The target is a Bro-N domain-containing protein from bacteria; the sequence shown may be just one domain of it. The binder is a nanobody, a single antibody domain that meets its target mainly through three loops, CDR1, CDR2 and CDR3. Structures and binding effects alike are computed, best read as a structure prediction model's reasonable guesses; none has been measured.

Target sequence: MTQQNAIKIFEEKKVRTVWDSETEEWYFSIVDVIAVLTDSDNPRRYWSDLKRKLSKEGSQLYAKIVQLKMPSGDGKYYKTDVATTEQLFRLIQSFLSL

Starting design: QVQLVESGGGLVQTGDSLRLSCAASGRTSSIYAMGWFRQAPGKERELVAAIDWSDGSTYYADFAKGRFTISRDNAKNMLYLRMSSLKPEDTAVYYCAAAASFFEGGYLVKKTYWGQGTQVTVSS

Predicted complex (target, then binder):
Amino acid sequence: MTQQNAIKIFEEKKVRTVWDSETEEWYFSIVDVIAVLTDSDNPRRYWSDLKRKLSKEGSQLYAKIVQLKMPSGDGKYYKTDVATTEQLFRLIQSFLSL
Amino acid sequence: QVQLVESGGGLVQTGDSLRLSCAASGRTSSIYAMGWFRQAPGKERELVAAIDWSDGSTYYADFAKGRFTISRDNAKNMLYLRMSSLKPEDTAVYYCAAAASFFEGGYLVKKTYWGQGTQVTVSS
């Protein structure tokens, strides 16, 4: 375990989630996950860049990403790119390959 | 939701050994990692050692390697730090920390709980 990873264990974070009763899956805000997993100052831009890369590569992972309305800081709901835990695992592998 | 109580600090001499203990209570099933931090007066809190609760993997700061050992007792929800070959620069308040995750209000939350700390003073 590296020093950087050990310090990150104790950083406080939160990630927007939603339960979908039809699929019986938890969905997570991808931008929130990126904010937790990377040191990016702009997680939205990071995600936008990664989406573009995945789209150009013809990734099936990109084709399966859906949007759900989730609350934001102003209390209003906006369409948000979301992923299941399985999809997040695959996305994390893509972060590591950059 | 998680309470942490440290014990085992005190005044010791250079070269001595000391074992710190941390008792965790409350919603301990939400804990996925624990660790020890220390803070000397006028300095920032720094990570000493950590243990991942799922696979038992450990981390030690460079100043702790070879001198300090982190360990756990899952049945009793206890975390330990055995410190040997203590030096005056190890003088600090030592804090137990627990990293927990849980769902709250439509969020997956990572929160860190802290004990009140135990003073370790190493005289020359």

Numbering runs sequentially along each chain, so it differs from standard antibody schemes. In the starting design, the binder's CDR3 lies along the target strand from K13 to T17, with backbone hydrogen bonds from G106, L108 and K110. Y107 lies against the target's K14, V15 and R16, and F103 against T17 and W26. The target's F10 is surrounded by the binder's F37, A50, A97, A99 and T112. In CDR2, Y59 covers the target's M1, T2, Q3 and A6, while in CDR1 the side chain of Y32 hydrogen-bonds to the backbone of I9.

## Trial 1: Y59A and F103H

The first trial pairs Y59A in CDR2 with F103H in CDR3. Predicted affinity is higher than the starting design's, so both substitutions enter the baseline. Yet contacts at the two positions shrink: A59 keeps only the target's M1 of the four residues Y59 touched, and H103 keeps W26 but loses T17. The contacts don't explain the gain, and the pair leaves open which substitution matters.

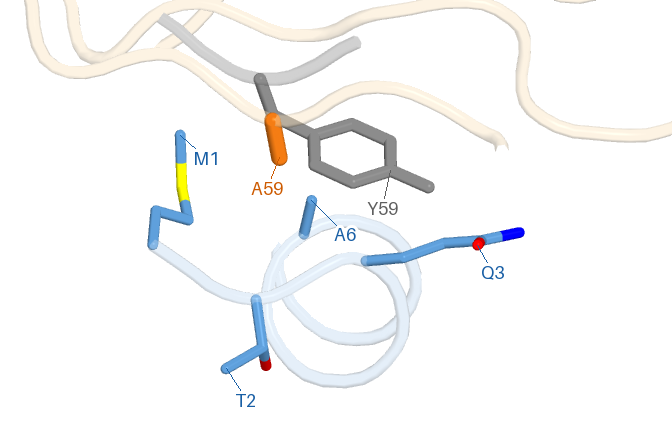
Y59A beside the target's M1, T2, Q3 and A6, with the old side chain in gray, the new one in orange and the target's residues in blue. Throughout, dashed lines are the polar contacts of just the one model drawn; some don't hold up in repeat predictions, and the text doesn't count them.

## Trial 2: Y32G and Y107R

Y32G in CDR1 is combined with Y107R in CDR3. By the model, this version is far less likely to bind, and the baseline stands. In the baseline, the side chain of Y32 bonds to the backbone of the target's I9, and Y107 covers K14, V15 and R16. The variant has no dependable predicted placement. Glycine cannot replace the tyrosine's side-chain bond, and arginine brings positive charge towards K14 and R16; either could contribute.

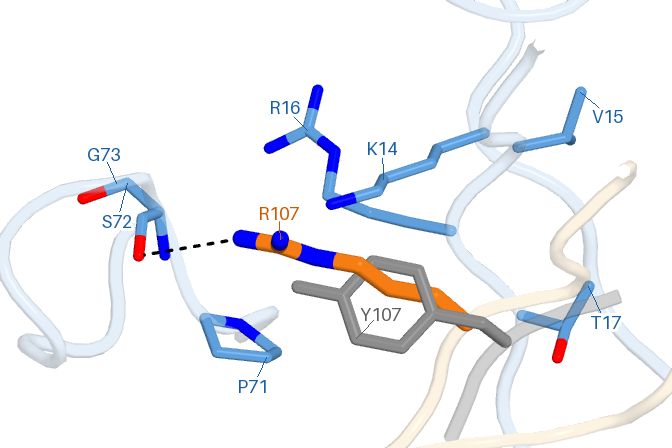
Y107R near the target's K14, V15, R16, T17, P71, S72 and G73.

## Trial 3: A59I

This trial changes only the CDR2 alanine carried over from trial 1, with A59I. Predicted affinity is much lower, and A59 is kept. The isoleucine nonetheless touches more of the target, reaching T2, Q3 and A6 as well as M1. Extra contact clearly isn't enough here; the bulkier side chain may crowd this edge, though the contacts don't show it.

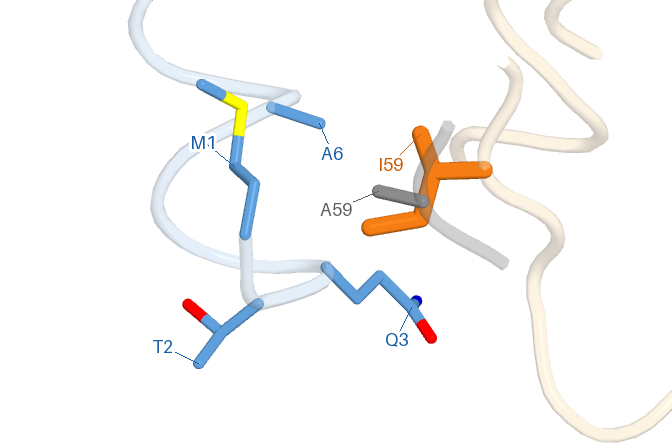
A59I facing the target's M1, T2, Q3 and A6.

## Trial 4: L108Y

In the middle of CDR3, L108Y replaces one large side chain with an aromatic one. The model expects tighter binding, and Y108 joins the baseline. The backbone pairing with the target's V15 is unchanged. Where the leucine side chain met F28, the tyrosine meets both F28 and T17. Its larger, aromatic surface probably suits this spot beside a phenylalanine.

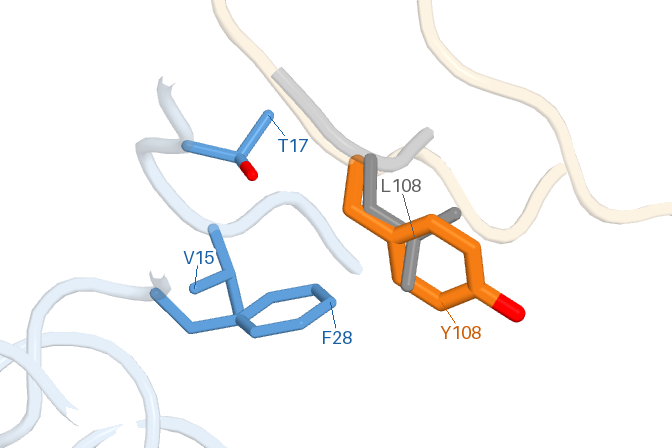
L108Y next to the target's V15, T17 and F28.

## Trial 5: F102G, G106D and T112K

Three CDR3 substitutions arrive together: F102G, G106D and T112K. Predicted affinity is higher again, and all three are carried forward. Position 102 has no steady target contact before or after. D106 keeps the backbone pairing with the target's T17 while adding a hydrogen bond to Y77 and contact with P71. K112 gives up the threonine's side-chain bond to the backbone of F10, but its side chain still touches F10 and now E12, whose negative charge should suit a lysine. The trial can't say which substitution is responsible.

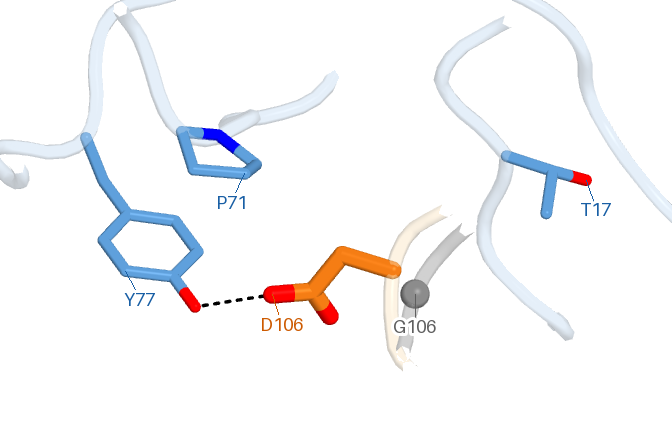
G106D with the target's T17, P71 and Y77.

## Trial 6: S57E and T58K

Two neighboring CDR2 residues at the rim change, S57E and T58K. Predicted affinity is essentially unchanged, and the baseline is retained. S57 and T58 both make only slight contact with the target's M1. E57 adds a hydrogen bond to the backbone of M1 and fuller contact with its side chain, while K58 stays as peripheral as T58 was. One more bond at this edge seems to count for little.

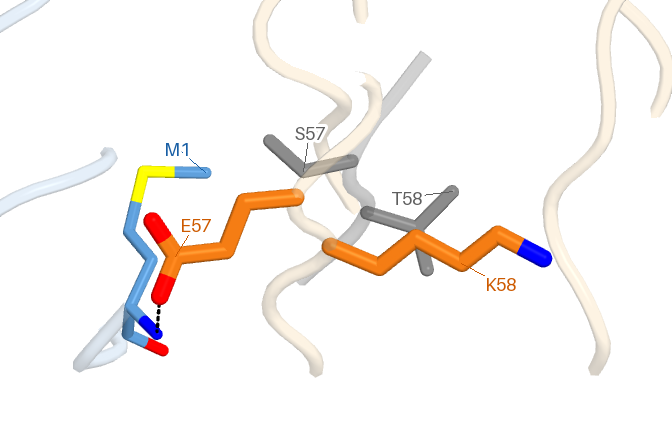
S57E and T58K by the target's M1.

## Trial 7: D106E, Y107Q and K112L

D106E, Y107Q and K112L alter three CDR3 positions at once. The result is much less likely to bind, by the model, so the baseline keeps D106, Y107 and K112. E106 retains its bonds to the target's T17 and Y77 but loses P71. Q107 no longer covers K14, V15 and R16, though its backbone now bonds to T17. L112 holds the same contacts as the lysine, without the charge that could favor E12. The largest visible loss is at 107, but the three effects can't be separated.

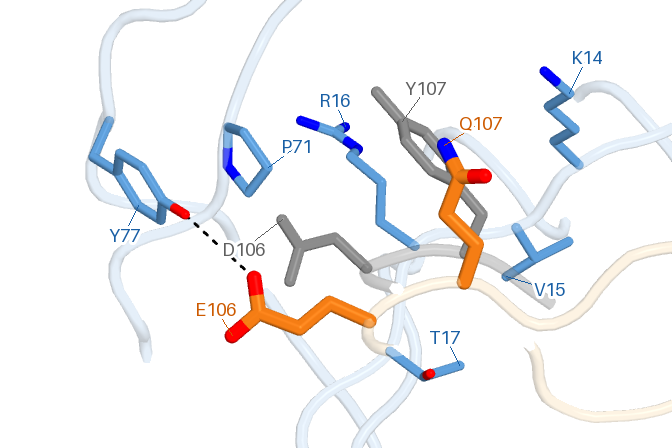
D106E and Y107Q around the target's K14, V15, R16, T17, P71 and Y77.

## Trial 8: G35F, H103W and Y107E

Here G35F, at the end of CDR1, joins H103W and Y107E in CDR3. Predicted affinity drops sharply, and the baseline carries on. It has G35 just grazing the target's F10, H103 against W26 and F28, and Y107 along K14, V15 and R16. With the three substitutions, the model finds no placement it trusts. Glutamate's negative charge might have been expected to suit K14 and R16, but any such benefit doesn't rescue the combination.

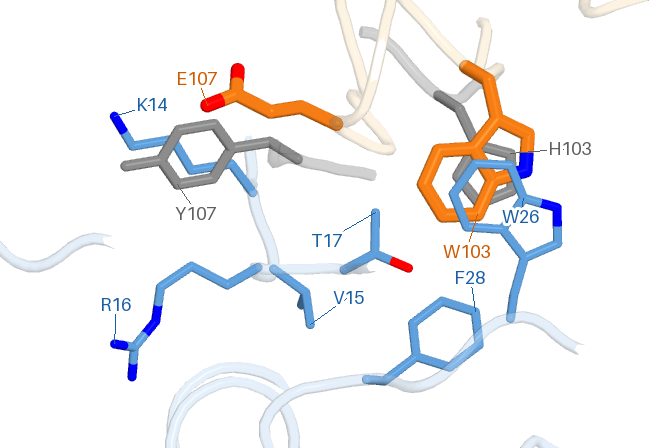
H103W and Y107E, laid onto the earlier design's pose, near the target's K14, V15, R16, T17, W26 and F28.

## Trial 9: A97D

At the start of CDR3, A97D is tried alone. The model predicts far weaker binding, and alanine stays. Both side chains sit against the target's F10, so the contacts alone show no difference. The likely problem is chemical: aspartate puts a negative charge against a greasy aromatic ring, where alanine is small and neutral.

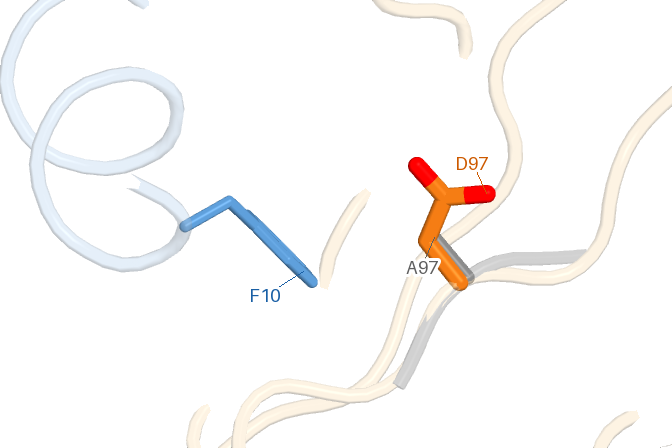
A97D against the target's F10.

## Trial 10: M34F and H103T

M34F in CDR1 comes with H103T in CDR3. This pair is far less likely to bind, by the model, and leaves the baseline as it was. There, M34 lies at the margin of the target's F10, and H103 rests on W26 and F28. The variant's predicted position can't be relied on. Threonine is smaller than histidine and lacks its aromatic ring, which may weaken the hold on those two aromatic residues, but M34F could equally be at fault.

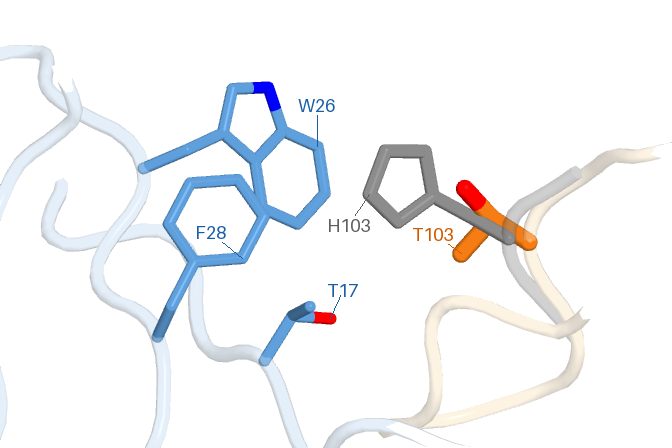
H103T close to the target's T17, W26 and F28.

## Trial 11: A50W and Y108F

A50W in CDR2 is paired with Y108F in CDR3. Predicted affinity is much lower, and neither substitution is kept. In the baseline A50 sits against the target's F10, and Y108 against T17 and F28. No trustworthy arrangement emerges for the pair. Tryptophan is far larger than alanine and may not fit beside F10; whether Y108F alone would do harm remains unknown.

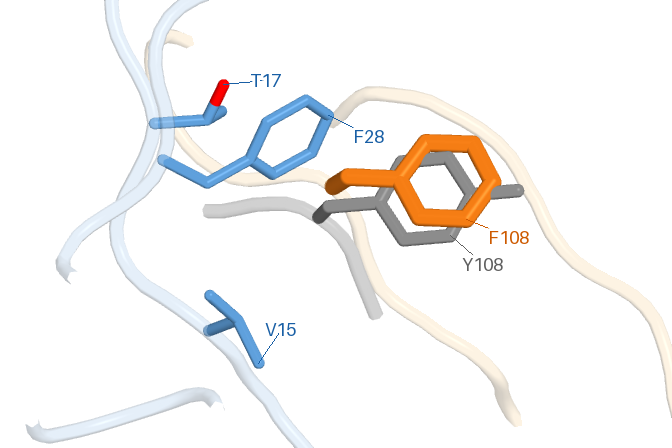
Y108F, laid onto the earlier design's pose, beside the target's V15, T17 and F28.

## Trial 12: A59Y and Y108L

A59Y and Y108L bring back the starting design's side chains at both positions. The model now expects much weaker binding, and the baseline holds. Y59 recovers the target's T2, Q3 and A6 alongside M1. L108 keeps its backbone pairing with V15 but loses the side-chain contacts with T17 and F28, while H103 also loses F28 and Y107 loses V15. The losses in CDR3 may outweigh the gains in CDR2, though this pair can't prove it.

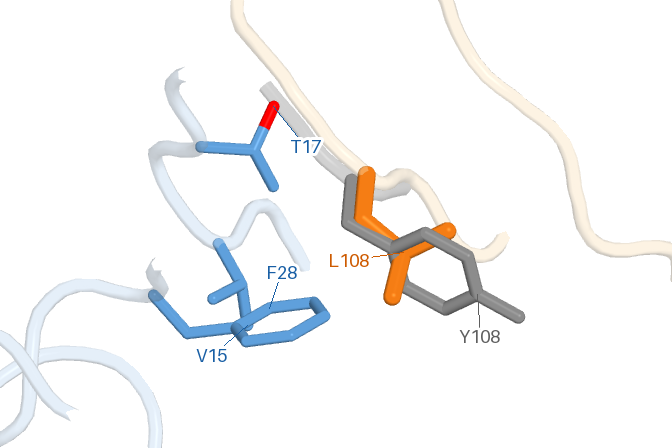
Y108L at the target's V15, T17 and F28.

## Trial 13: I51W and Y107F

I51W in CDR2 accompanies Y107F in CDR3. Predicted affinity is lower, though the drop is smaller than in many earlier trials, and the baseline remains. F107 covers the same K14, V15 and R16 as the tyrosine. W51 has no steady contact, whereas I51 made a slight one with the target's M1. Nearby, L47 and D52 even gain contacts. Nothing in the contacts clearly accounts for the decline.

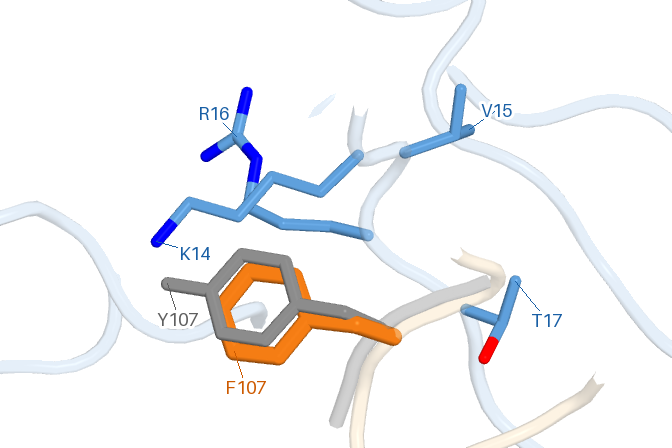
Y107F over the target's K14, V15, R16 and T17.

## Trial 14: Y108L

Now Y108L is tested by itself. Binding is predicted to be far weaker, and Y108 stays in the baseline. The backbone still pairs with the target's V15, but the side chain loses T17 and F28, H103 loses F28, and Y107 loses V15. These are the same CDR3 losses as in trial 12, so this substitution alone is enough for a large predicted drop. Leucine probably offers too little surface here.

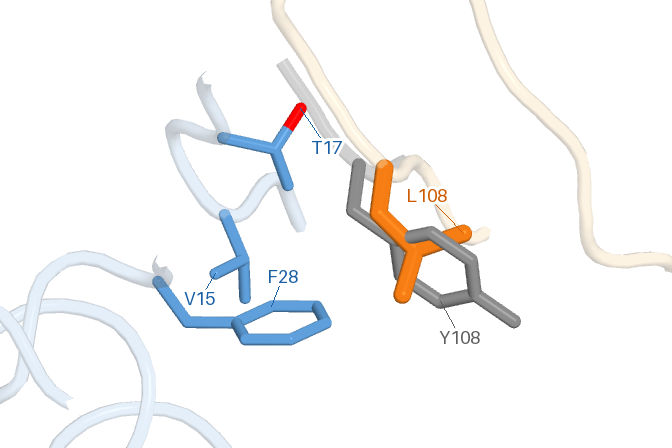
Y108L, on its own, by the target's V15, T17 and F28.

## Trial 15: Y108E and K112Q

Y108E and K112Q both alter CDR3. The pair is much less likely to bind, by the model, and the baseline is untouched. In it, Y108 lies against the target's T17 and F28, and K112 against F10 and E12. The variant gives no reliable predicted pose. A charged glutamate is a poor match for F28, and glutamine lacks the positive charge that could favor E12, but the shares can't be divided.

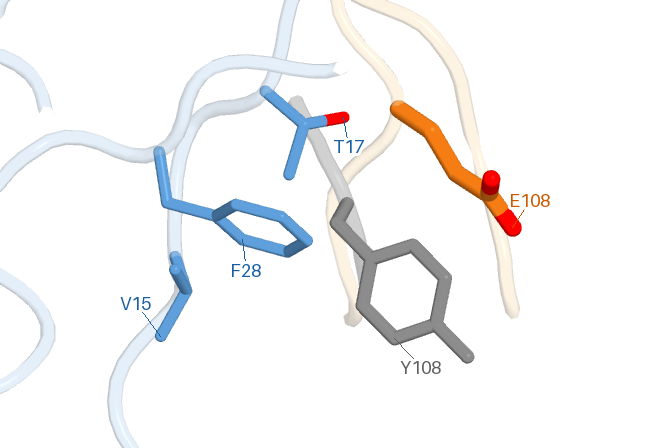
Y108E near the target's V15, T17 and F28.

## Trial 16: A59V and A97R

A59V in CDR2 meets A97R in CDR3. Predicted affinity falls steeply, and both alanines are retained. In the baseline they touch the target's M1 and F10 respectively; with the substitutions, the model can't place the binder with any assurance. Arginine is long and charged where a small neutral residue sits against F10, a plausible source of trouble, but valine's part is unresolved.

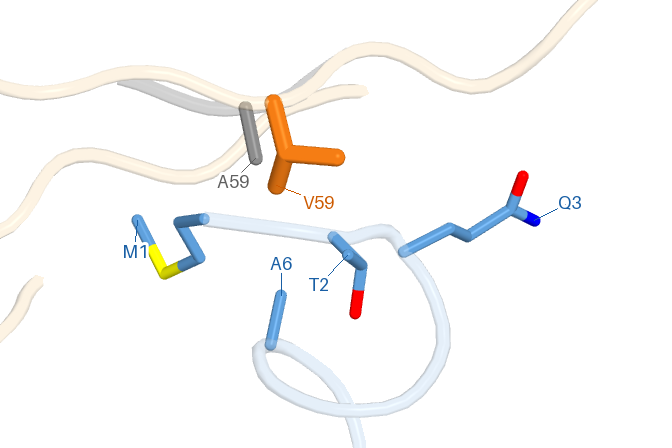
A59V close to the target's M1, T2, Q3 and A6.

## Trial 17: H103F

H103F restores the starting design's phenylalanine, this time alone. The model predicts much weaker binding, and H103 stays. F103 actually adds T17 to its contacts with the target's W26 and F28, and the backbone of D106 gains a bond to T17. Meanwhile Y107 loses V15 and Y108 loses F28. The larger ring may disturb its neighbors, so that its own contacts come at their expense.

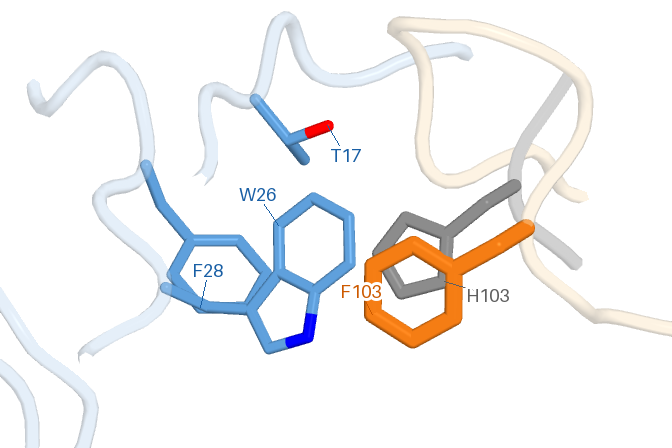
H103F among the target's T17, W26 and F28.

The overall best is therefore the baseline set in trial 5, with Y59A, F102G, F103H, G106D, L108Y and T112K. It is predicted to bind far better than the starting design, with moderate confidence in its interface.

Final design: QVQLVESGGGLVQTGDSLRLSCAASGRTSSIYAMGWFRQAPGKERELVAAIDWSDGSTAYADFAKGRFTISRDNAKNMLYLRMSSLKPEDTAVYYCAAAASGHEGDYYVKKKYWGQGTQVTVSS

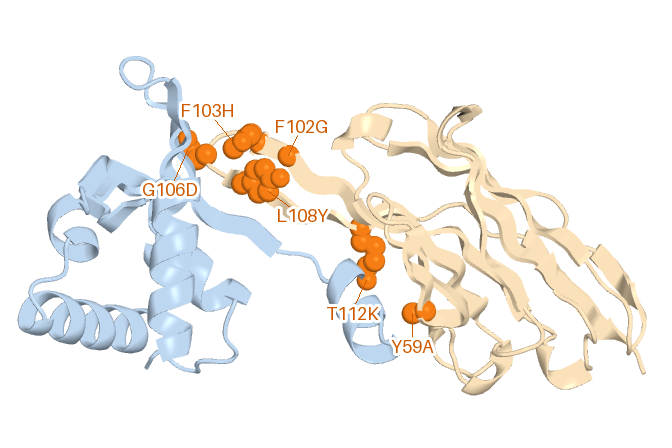
The whole final complex, with the target in pale blue, the binder in pale orange and the side chains that differ from the start as orange spheres.

## What this target wants from a binder

The predictions favor a CDR3 that pairs with the target's K13 to T17 strand and places well-chosen side chains around it. Position 108 wants tyrosine against T17 and F28: leucine alone is predicted to be much worse, while phenylalanine and glutamate appear only in pairs that fare badly. Position 103 favors histidine beside W26 and F28. Phenylalanine alone scores much worse there by the model, while tryptophan and threonine were tried only with other changes. Tyrosine is the safest choice at 107, over K14, V15 and R16, although every alternative came with a partner.

At positions 50 and 97, which face the target's F10, small neutral alanine looks best. Aspartate at 97 is clearly unfavorable in the predictions; arginine at 97 and tryptophan at 50 appear only in unfavorable pairs. Alanine also suits position 59, near M1, where isoleucine alone is predicted to be much worse despite touching more.

Aspartate at 106, near P71 and Y77, and lysine at 112, near F10 and E12, belong to the best design, but their separate contributions are unknown. Y32's side-chain bond to the backbone of I9 is worth keeping, on similarly indirect evidence. Positions 57 and 58 tolerate change without clear benefit.

What the predictions advise against is a negative charge at position 97, a bulkier side chain at position 59, and the assumption that more contacts mean stronger predicted binding.